The target is a lipocalin-like domain-containing protein from Ignavibacteria, or possibly one domain of it.

Target sequence: MKRNKFLIVLLILATILAGCSKDDNPTSSSGDELVGTWVLTKIILISLGNTELNPAQVGFSGTIIMKSDRTFSATFTDADGPSTDSGTWSAANGKLTLKSSSGDTQVWPYGLSGNKLTIETNLEIPNLGNIPVRLEFTKQ

Starting minibinder, 94 residues: SIEELERELDRAIRQFREYFEEGIRQGDFDGLPGADDFDFDNLTEEDFDELERIIEEAYERSDNKRYISKMRGLFLYLRAVYKYVERLREEERQ

Predicted starting complex, target first:
Amino acid sequence: MKRNKFLIVLLILATILAGCSKDDNPTSSSGDELVGTWVLTKIILISLGNTELNPAQVGFSGTIIMKSDRTFSATFTDADGPSTDSGTWSAANGKLTLKSSSGDTQVWPYGLSGNKLTIETNLEIPNLGNIPVRLEFTKQ
Amino acid sequence: SIEELERELDRAIRQFREYFEEGIRQGDFDGLPGADDFDFDNLTEEDFDELERIIEEAYERSDNKRYISKMRGLFLYLRAVYKYVERLREEERQ
Repeated sequence: MKRNKFLIVLLILATILAGCSKDDNPTSSSGDELVGTWVLTKIILISLGNTELNPAQVGFSGTIIMKSDRTFSATFTDADGPSTDSGTWSAANGKLTLKSSSGDTQVWPYGLSGNKLTIETNLEIPNLGNIPVRLEFTKQ
Repeated sequence: SIEELERELDRAIRQFREYFEEGIRQGDFDGLPGADDFDFDNLTEEDFDELERIIEEAYERSDNKRYISKMRGLFLYLRAVYKYVERLREEERQ
């Protein structure tokens, strides 16, 4: 049932995002620039004037490996411990789709600029509820 | 609005305080002087600096690191709200 905490944690937050698209978001027809190893390096608190948090200071870490064969593997750690996930990915129309091998699918608006990948979502924090965030990953 | 953010500050204080005081009761700050010396109705910038120090020392010493890590998250959120509210208050005075 809840075998992949990574998708479950982000799933609740992703369902709140209405489809907002901006013309200045890069759109790649192939998605090749998403290929690589992406490490979570910044959490941005959108509702607090884009205040930046270091993920390690709040007990979060994450790595997503996006392969050219359109598979992914991911490891995230939160206060409850590490979780892993794997599956397939695709990118179209400014949205990143991850389909877990467990059958769960997530679609996130994303931004890509240089070696930075951003995903806008809500992070559910115990006792604080849903907090709007922009997660920033840096390509390794 | 600043009124909404001031209510969020009050909520963030209550949520952090609850976690922090339970940490005291369960012994997470044993041997760390000053952990029970905070007035959460009148937090100052110096209080946030001292809370940060105490929480980090508790983390390094604790067998309850998962709990302290969640407390650290609540603390950093509270500090972010406090700083943002203070900045908006200063901007309104100008």

The target site is largely hydrophobic. Loops supply Leu48 and Gly49, Ala79 and the acidic Asp80, and the stretch from Pro126 to Leu128, while Gln57 and Val58 lie in a helix. The binder meets this surface with helices 1 and 3.

All structures and binding changes here are computed predictions, not measurements. Each variant is built on and compared with the reference, the best design so far.

Tyr84Ser removes a helix 3 ring that rests on target Leu48 and Gly49. The predicted binding outlook is strongly negative, and the starting design remains the reference. No reliable bound arrangement emerges, possibly because serine is too small and polar to cover this patch.

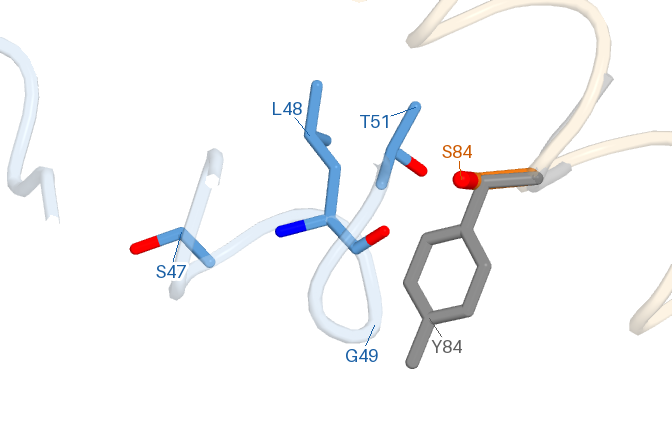
Tyr84Ser is overlaid on the reference pose, with the old side chain gray, the new one orange, and target Ser47, Leu48, Gly49 and Thr51 blue. The close-ups each come from a single predicted structure, whose polar contacts are dashed; the discussion ignores those that don't recur across predictions.

Val81Ala trims a helix 3 residue that touches target Leu48. Association is predicted to be favored over the reference, and the mutation is kept. Alanine still reaches Leu48; binder Lys70 gains contact with target Pro126, while binder Arg11 loses its hydrogen bond to the target Leu128 backbone. Alanine may help by suiting a helix better than beta-branched valine does.

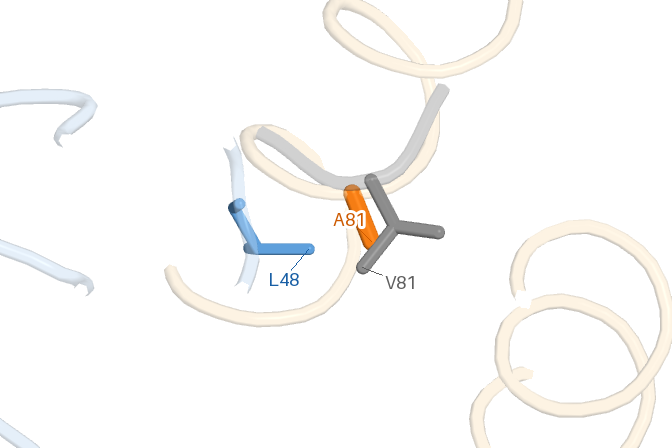
Val81Ala is shown with target Leu48.

Ala12Ile enlarges a helix 1 residue lying against target Leu128. This variant is expected to bind more strongly and becomes the reference. Isoleucine meets the same leucine, probably burying more of it, and binder Gln15 gains a backbone hydrogen bond with target Asn127.

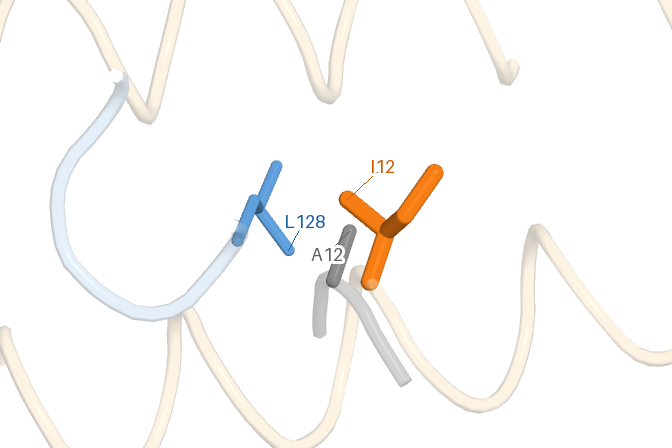
Ala12Ile is shown with target Leu128.

Gly73Asn/Ala80Phe/Ala81Phe/Tyr84Val alters helix 3. In the reference, Gly73 grazes target Val58, Ala80 skims target Leu45, Leu48 and Thr51, Ala81 touches Leu48, and Tyr84 covers Leu48 and Gly49. The computed effect is highly unfavorable, and the set is dropped. The variant cannot be placed on the target with confidence. Losing Tyr84 is a plausible cause, given the serine result, but no mutation is isolated.

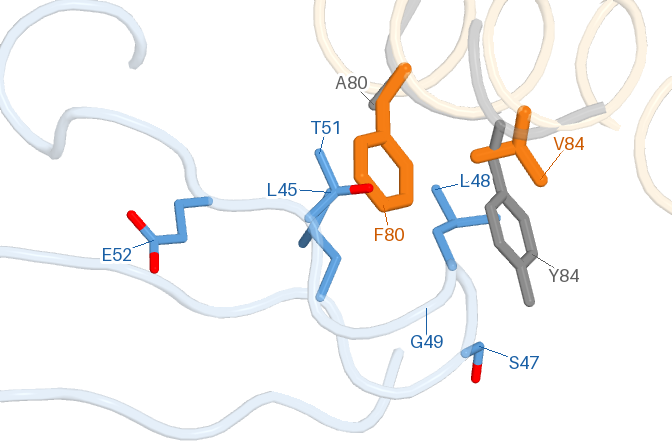
Ala80Phe/Tyr84Val is overlaid on the reference pose near target Leu45, Leu48, Gly49 and Thr51.

Leu74Glu puts a charge where helix 3 contacts target Ile125 and Leu128. All told, the variant is predicted to bind more weakly, so leucine stays. Glutamate retains only Leu128. Binder Gln15 also loses its Asn127 hydrogen bond and Leu128 contact, and binder Tyr19 leaves target Pro126. The likely problem is the cost of burying a carboxylate among hydrophobic side chains.

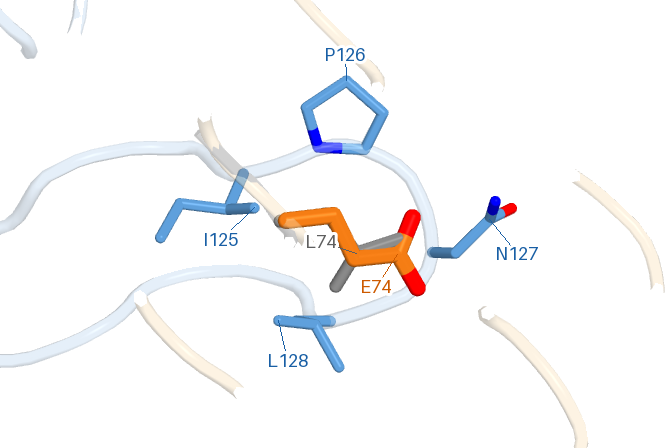
Leu74Glu appears beside target Ile125, Pro126, Asn127 and Leu128.

Arg66Asn replaces a helix 3 arginine that forms a salt bridge with target Asp80. Modelled association is essentially unaltered, and the reference stands. Asparagine touches target Ala79 and hydrogen-bonds to its backbone and to Asp80, which may compensate for the lost charge pair.

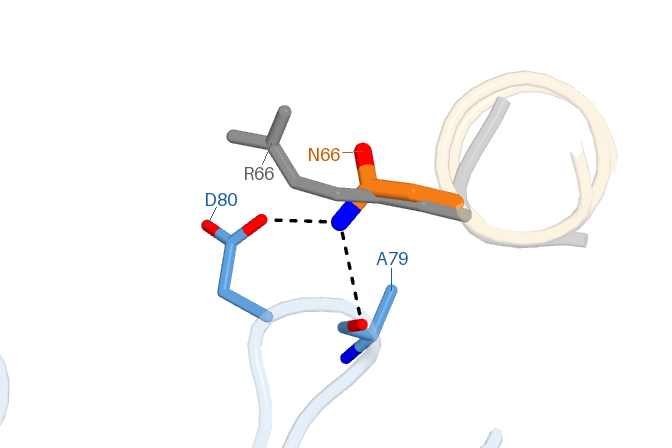
Arg66Asn appears beside target Ala79 and Asp80.

Ala81Arg brings a long, charged side chain to the alanine position facing target Leu48. The predicted outlook is strongly negative, and alanine is retained. With no dependable complex to inspect, we can only infer that charge is poorly accommodated beside this leucine.

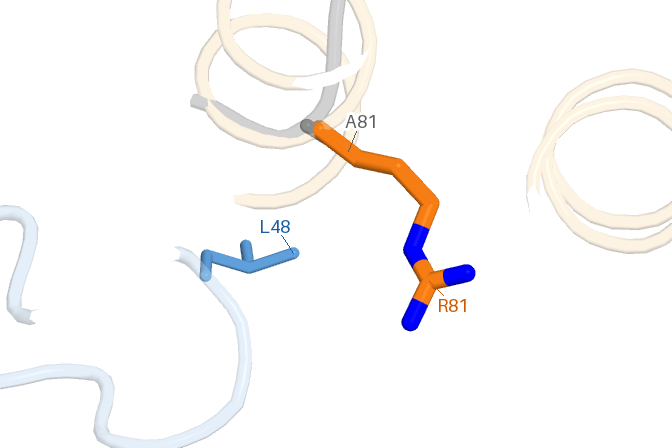
Ala81Arg is shown with target Leu48.

Tyr19Asn removes a helix 1 ring that leans on target Pro126. Association is computed to be disfavored relative to the reference, which keeps tyrosine. Asparagine hydrogen-bonds to target Asn127, but binder Gln15 loses its own bond there, and binder Leu74 parts from target Ile125. The new bond apparently does not repay the lost interactions.

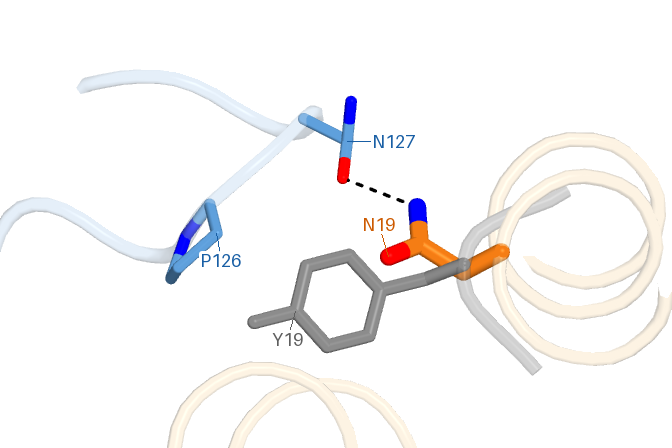
Tyr19Asn is drawn with target Pro126 and Asn127.

Ser69Met lengthens a helix 3 residue that touches target Ala79. The variant is expected to show stronger binding and becomes the reference. Methionine keeps Ala79 and extends to target Val58 and Gly59, so its flexible, nonpolar chain probably covers surface that serine cannot reach.

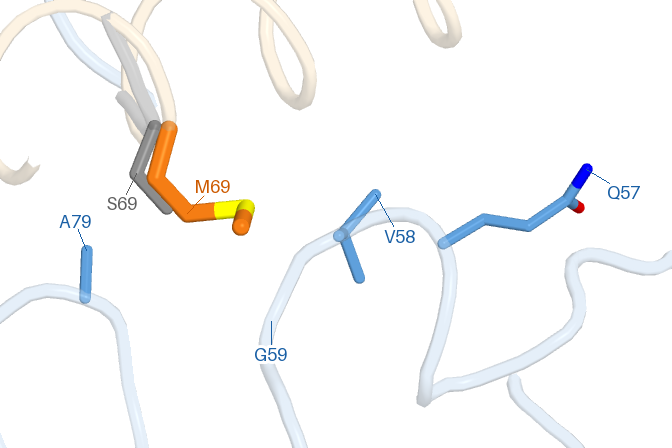
Ser69Met is drawn with target Gln57, Val58, Gly59 and Ala79.

Gly73Leu/Leu74Ile/Leu76Tyr/Arg79Leu also changes helix 3. Beforehand, Gly73 only brushes target Val58, Leu74 contacts target Ile125 and Leu128, Leu76 lies on target Gln57 and Val58, and Arg79 has no lasting target partner. The predicted effect is favorable, and all four mutations carry forward.

Binder Leu73 now nestles against target Val58, Phe60 and Ile125, and Ile74 meets Pro126 and Leu128. Tyr76 keeps the partners of the old leucine, and Leu79 remains unengaged. Binder Ala80 settles onto target Thr51, while binder Tyr19 slips from Pro126. Filling the space beside the former glycine is an attractive explanation, but the credit belongs to the set.

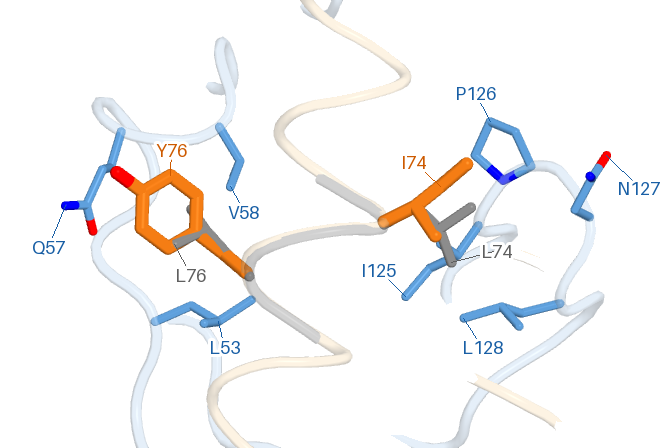
Leu74Ile/Leu76Tyr is shown near target Gln57, Val58, Ile125, Pro126 and Leu128.

Glu18Asp shortens a helix 1 residue that scarcely reaches target Asn127. Overall, the variant is predicted to bind about the same and is not adopted. Aspartate is equally peripheral and has the same charge, which probably explains the result.

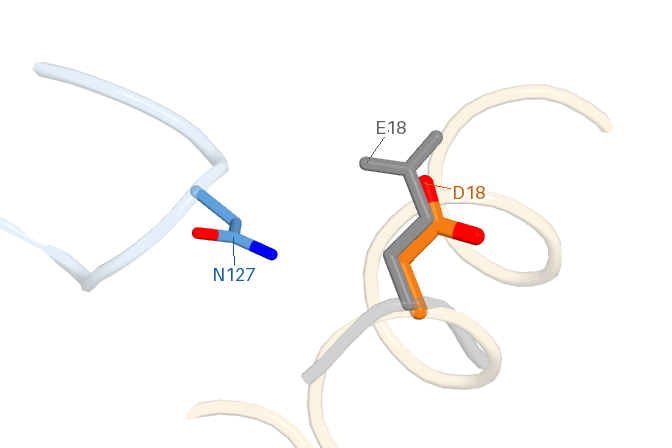
Glu18Asp appears beside target Asn127.

Gln15Val replaces the helix 1 glutamine that contacts target Asn127 and Leu128 and has a backbone hydrogen bond with Asn127. Computed association hardly changes, so glutamine stays. Valine touches both residues without that bond, while binder Tyr19 and Leu73 gain contact with target Pro126. The added packing may offset the loss.

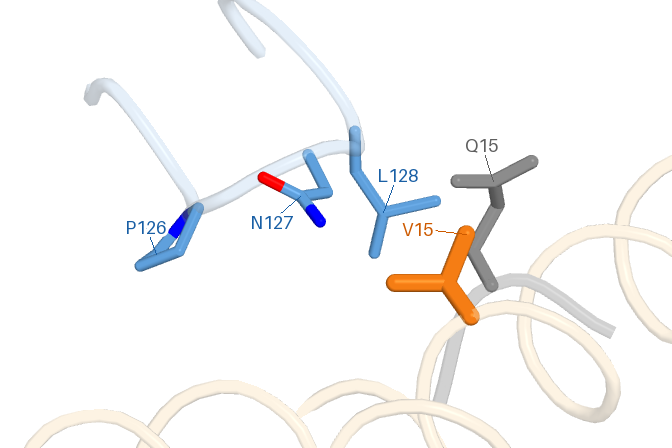
Gln15Val appears beside target Pro126, Asn127 and Leu128.

Glu52Asp shortens a binder helix 2 residue that grazes target Gln57. The predicted outlook is neutral, and the reference is unchanged. Aspartate makes no persistent target contact, suggesting that the original one contributes little.

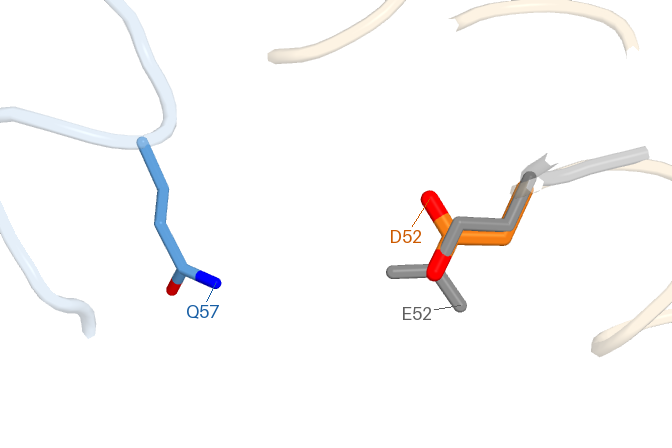
Glu52Asp is shown with target Gln57.

Glu52Met makes that same marginal neighbor of target Gln57 nonpolar. Modelled association is on par with the reference, which keeps glutamate. Methionine does not engage the target steadily either; hydrophobicity presumably helps only when there is surface within reach to bury.

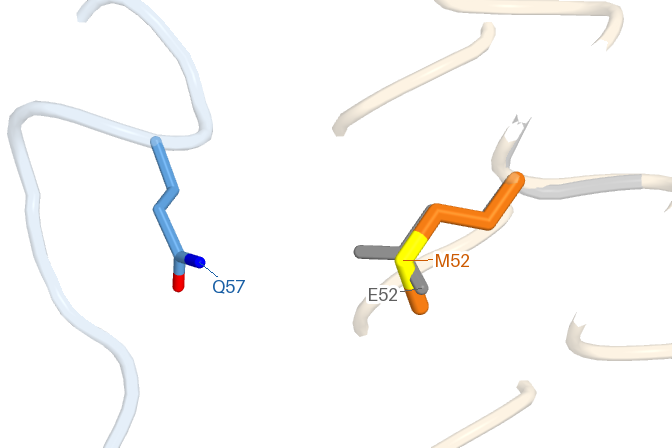
Glu52Met is shown with target Gln57.

Arg66Gln exchanges the arginine that now touches target Ala79 as well as pairing with Asp80. Binding is expected to roughly match the reference, and arginine remains. Like asparagine, glutamine contacts Ala79 and hydrogen-bonds to its backbone and to Asp80. A neutral amide again seems able to stand in for the salt bridge.

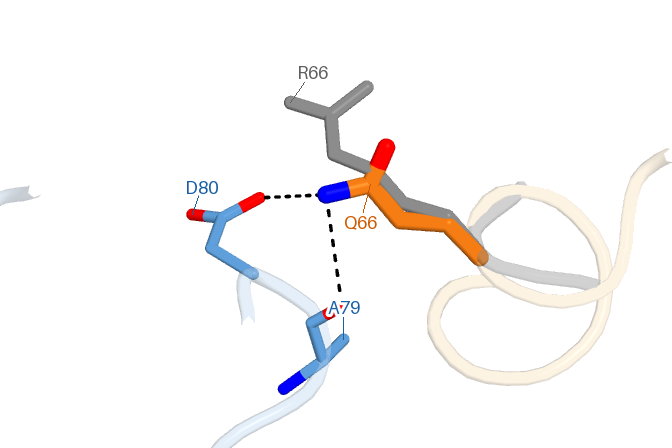
Arg66Gln is drawn with target Ala79 and Asp80.

Ala81Tyr places an aromatic ring where alanine meets target Leu48. The prediction is no appreciable effect, and alanine stays. Tyrosine also lies against Leu48, while binder Leu73 gains target Pro126 and binder Ala80 loses target Thi51. Bulk is therefore tolerated, at least in this reference, which suggests that size alone does not explain the arginine result.

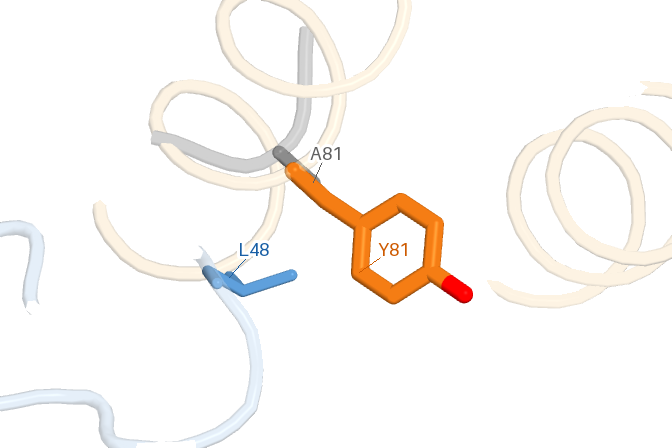
Ala81Tyr is drawn with target Leu48.

Tyr19Phe removes the hydroxyl from a ring that now only skims target Pro126 and Asn127. On balance, the variant is predicted to bind no differently and is set aside. Phenylalanine rests on Pro126. Together with the asparagine variant, this suggests that the ring matters more than its hydroxyl.

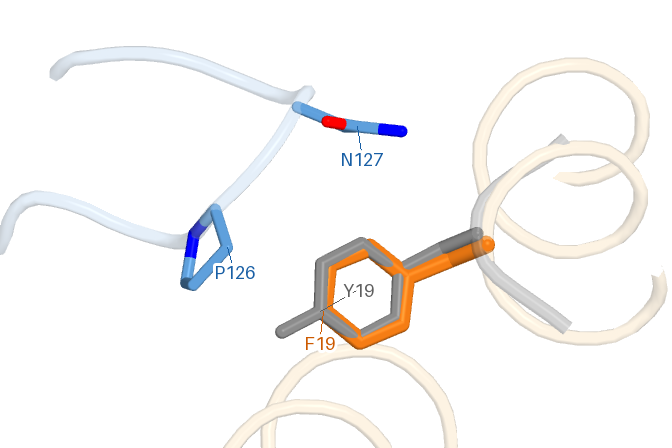
Tyr19Phe appears beside target Pro126 and Asn127.

Arg72Phe replaces a helix 3 arginine that hydrogen-bonds to the backbone of target Gln57. Predicted association is about level with the reference, which is retained. Phenylalanine merely brushes target Gln57 and Val58, but binder Tyr19 picks up target Pro126 and binder Ile74 picks up target Ile125, perhaps balancing the lost bond.

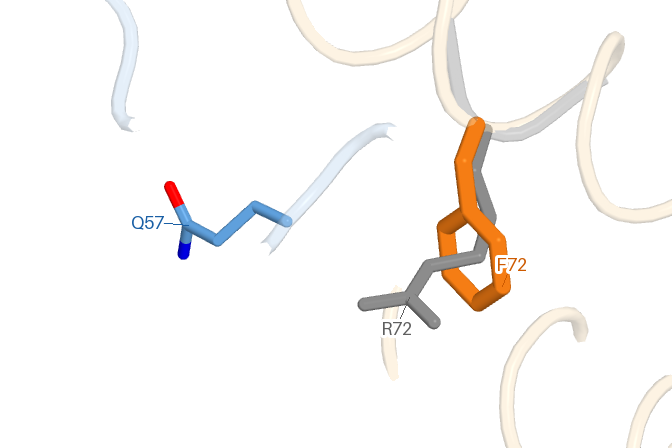
Arg72Phe is shown with target Gln57.

The best design overall carries Ala12Ile/Ser69Met/Gly73Leu/Leu74Ile/Leu76Tyr/Arg79Leu/Val81Ala. It is predicted to bind far better than the starting design, and its interface is modelled with confidence.

Final sequence: SIEELERELDRIIRQFREYFEEGIRQGDFDGLPGADDFDFDNLTEEDFDELERIIEEAYERSDNKRYIMKMRLIFYYLLAAYKYVERLREEERQ

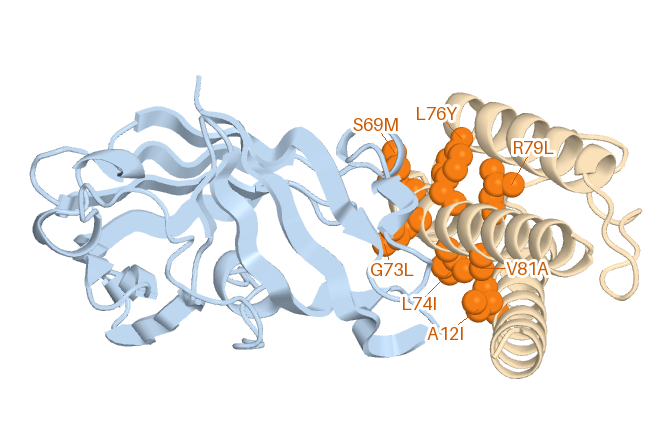
The final complex shows the target in pale blue and the binder in pale orange, with side chains that differ from the start as orange spheres.

Against this target, the predictions favor a broad nonpolar face on helix 3, supported by helix 1. The individually supported choices are binder Ile12 against target Leu128, Met69 across target Val58, Gly59 and Ala79, and Ala81 beside target Leu48, where tyrosine is also tolerated. Binder Leu73, Ile74 and Tyr76 are favored as part of a set that includes Leu79. Binder Tyr77 spans target Leu45, Leu48, Ile125, Leu128 and Ile131 and looks central, although no variant tests it.

The predictions also favor aromatic rings at binder positions 84 and 19, and accept arginine or a neutral amide at position 66, facing target Asp80. Binder positions 15, 18, 52 and 72 tolerate the substitutions tried, without gain. The changes to avoid are charges at binder positions 74 and 81, which face hydrophobic target residues, and small polar side chains in place of the rings at 84 and 19.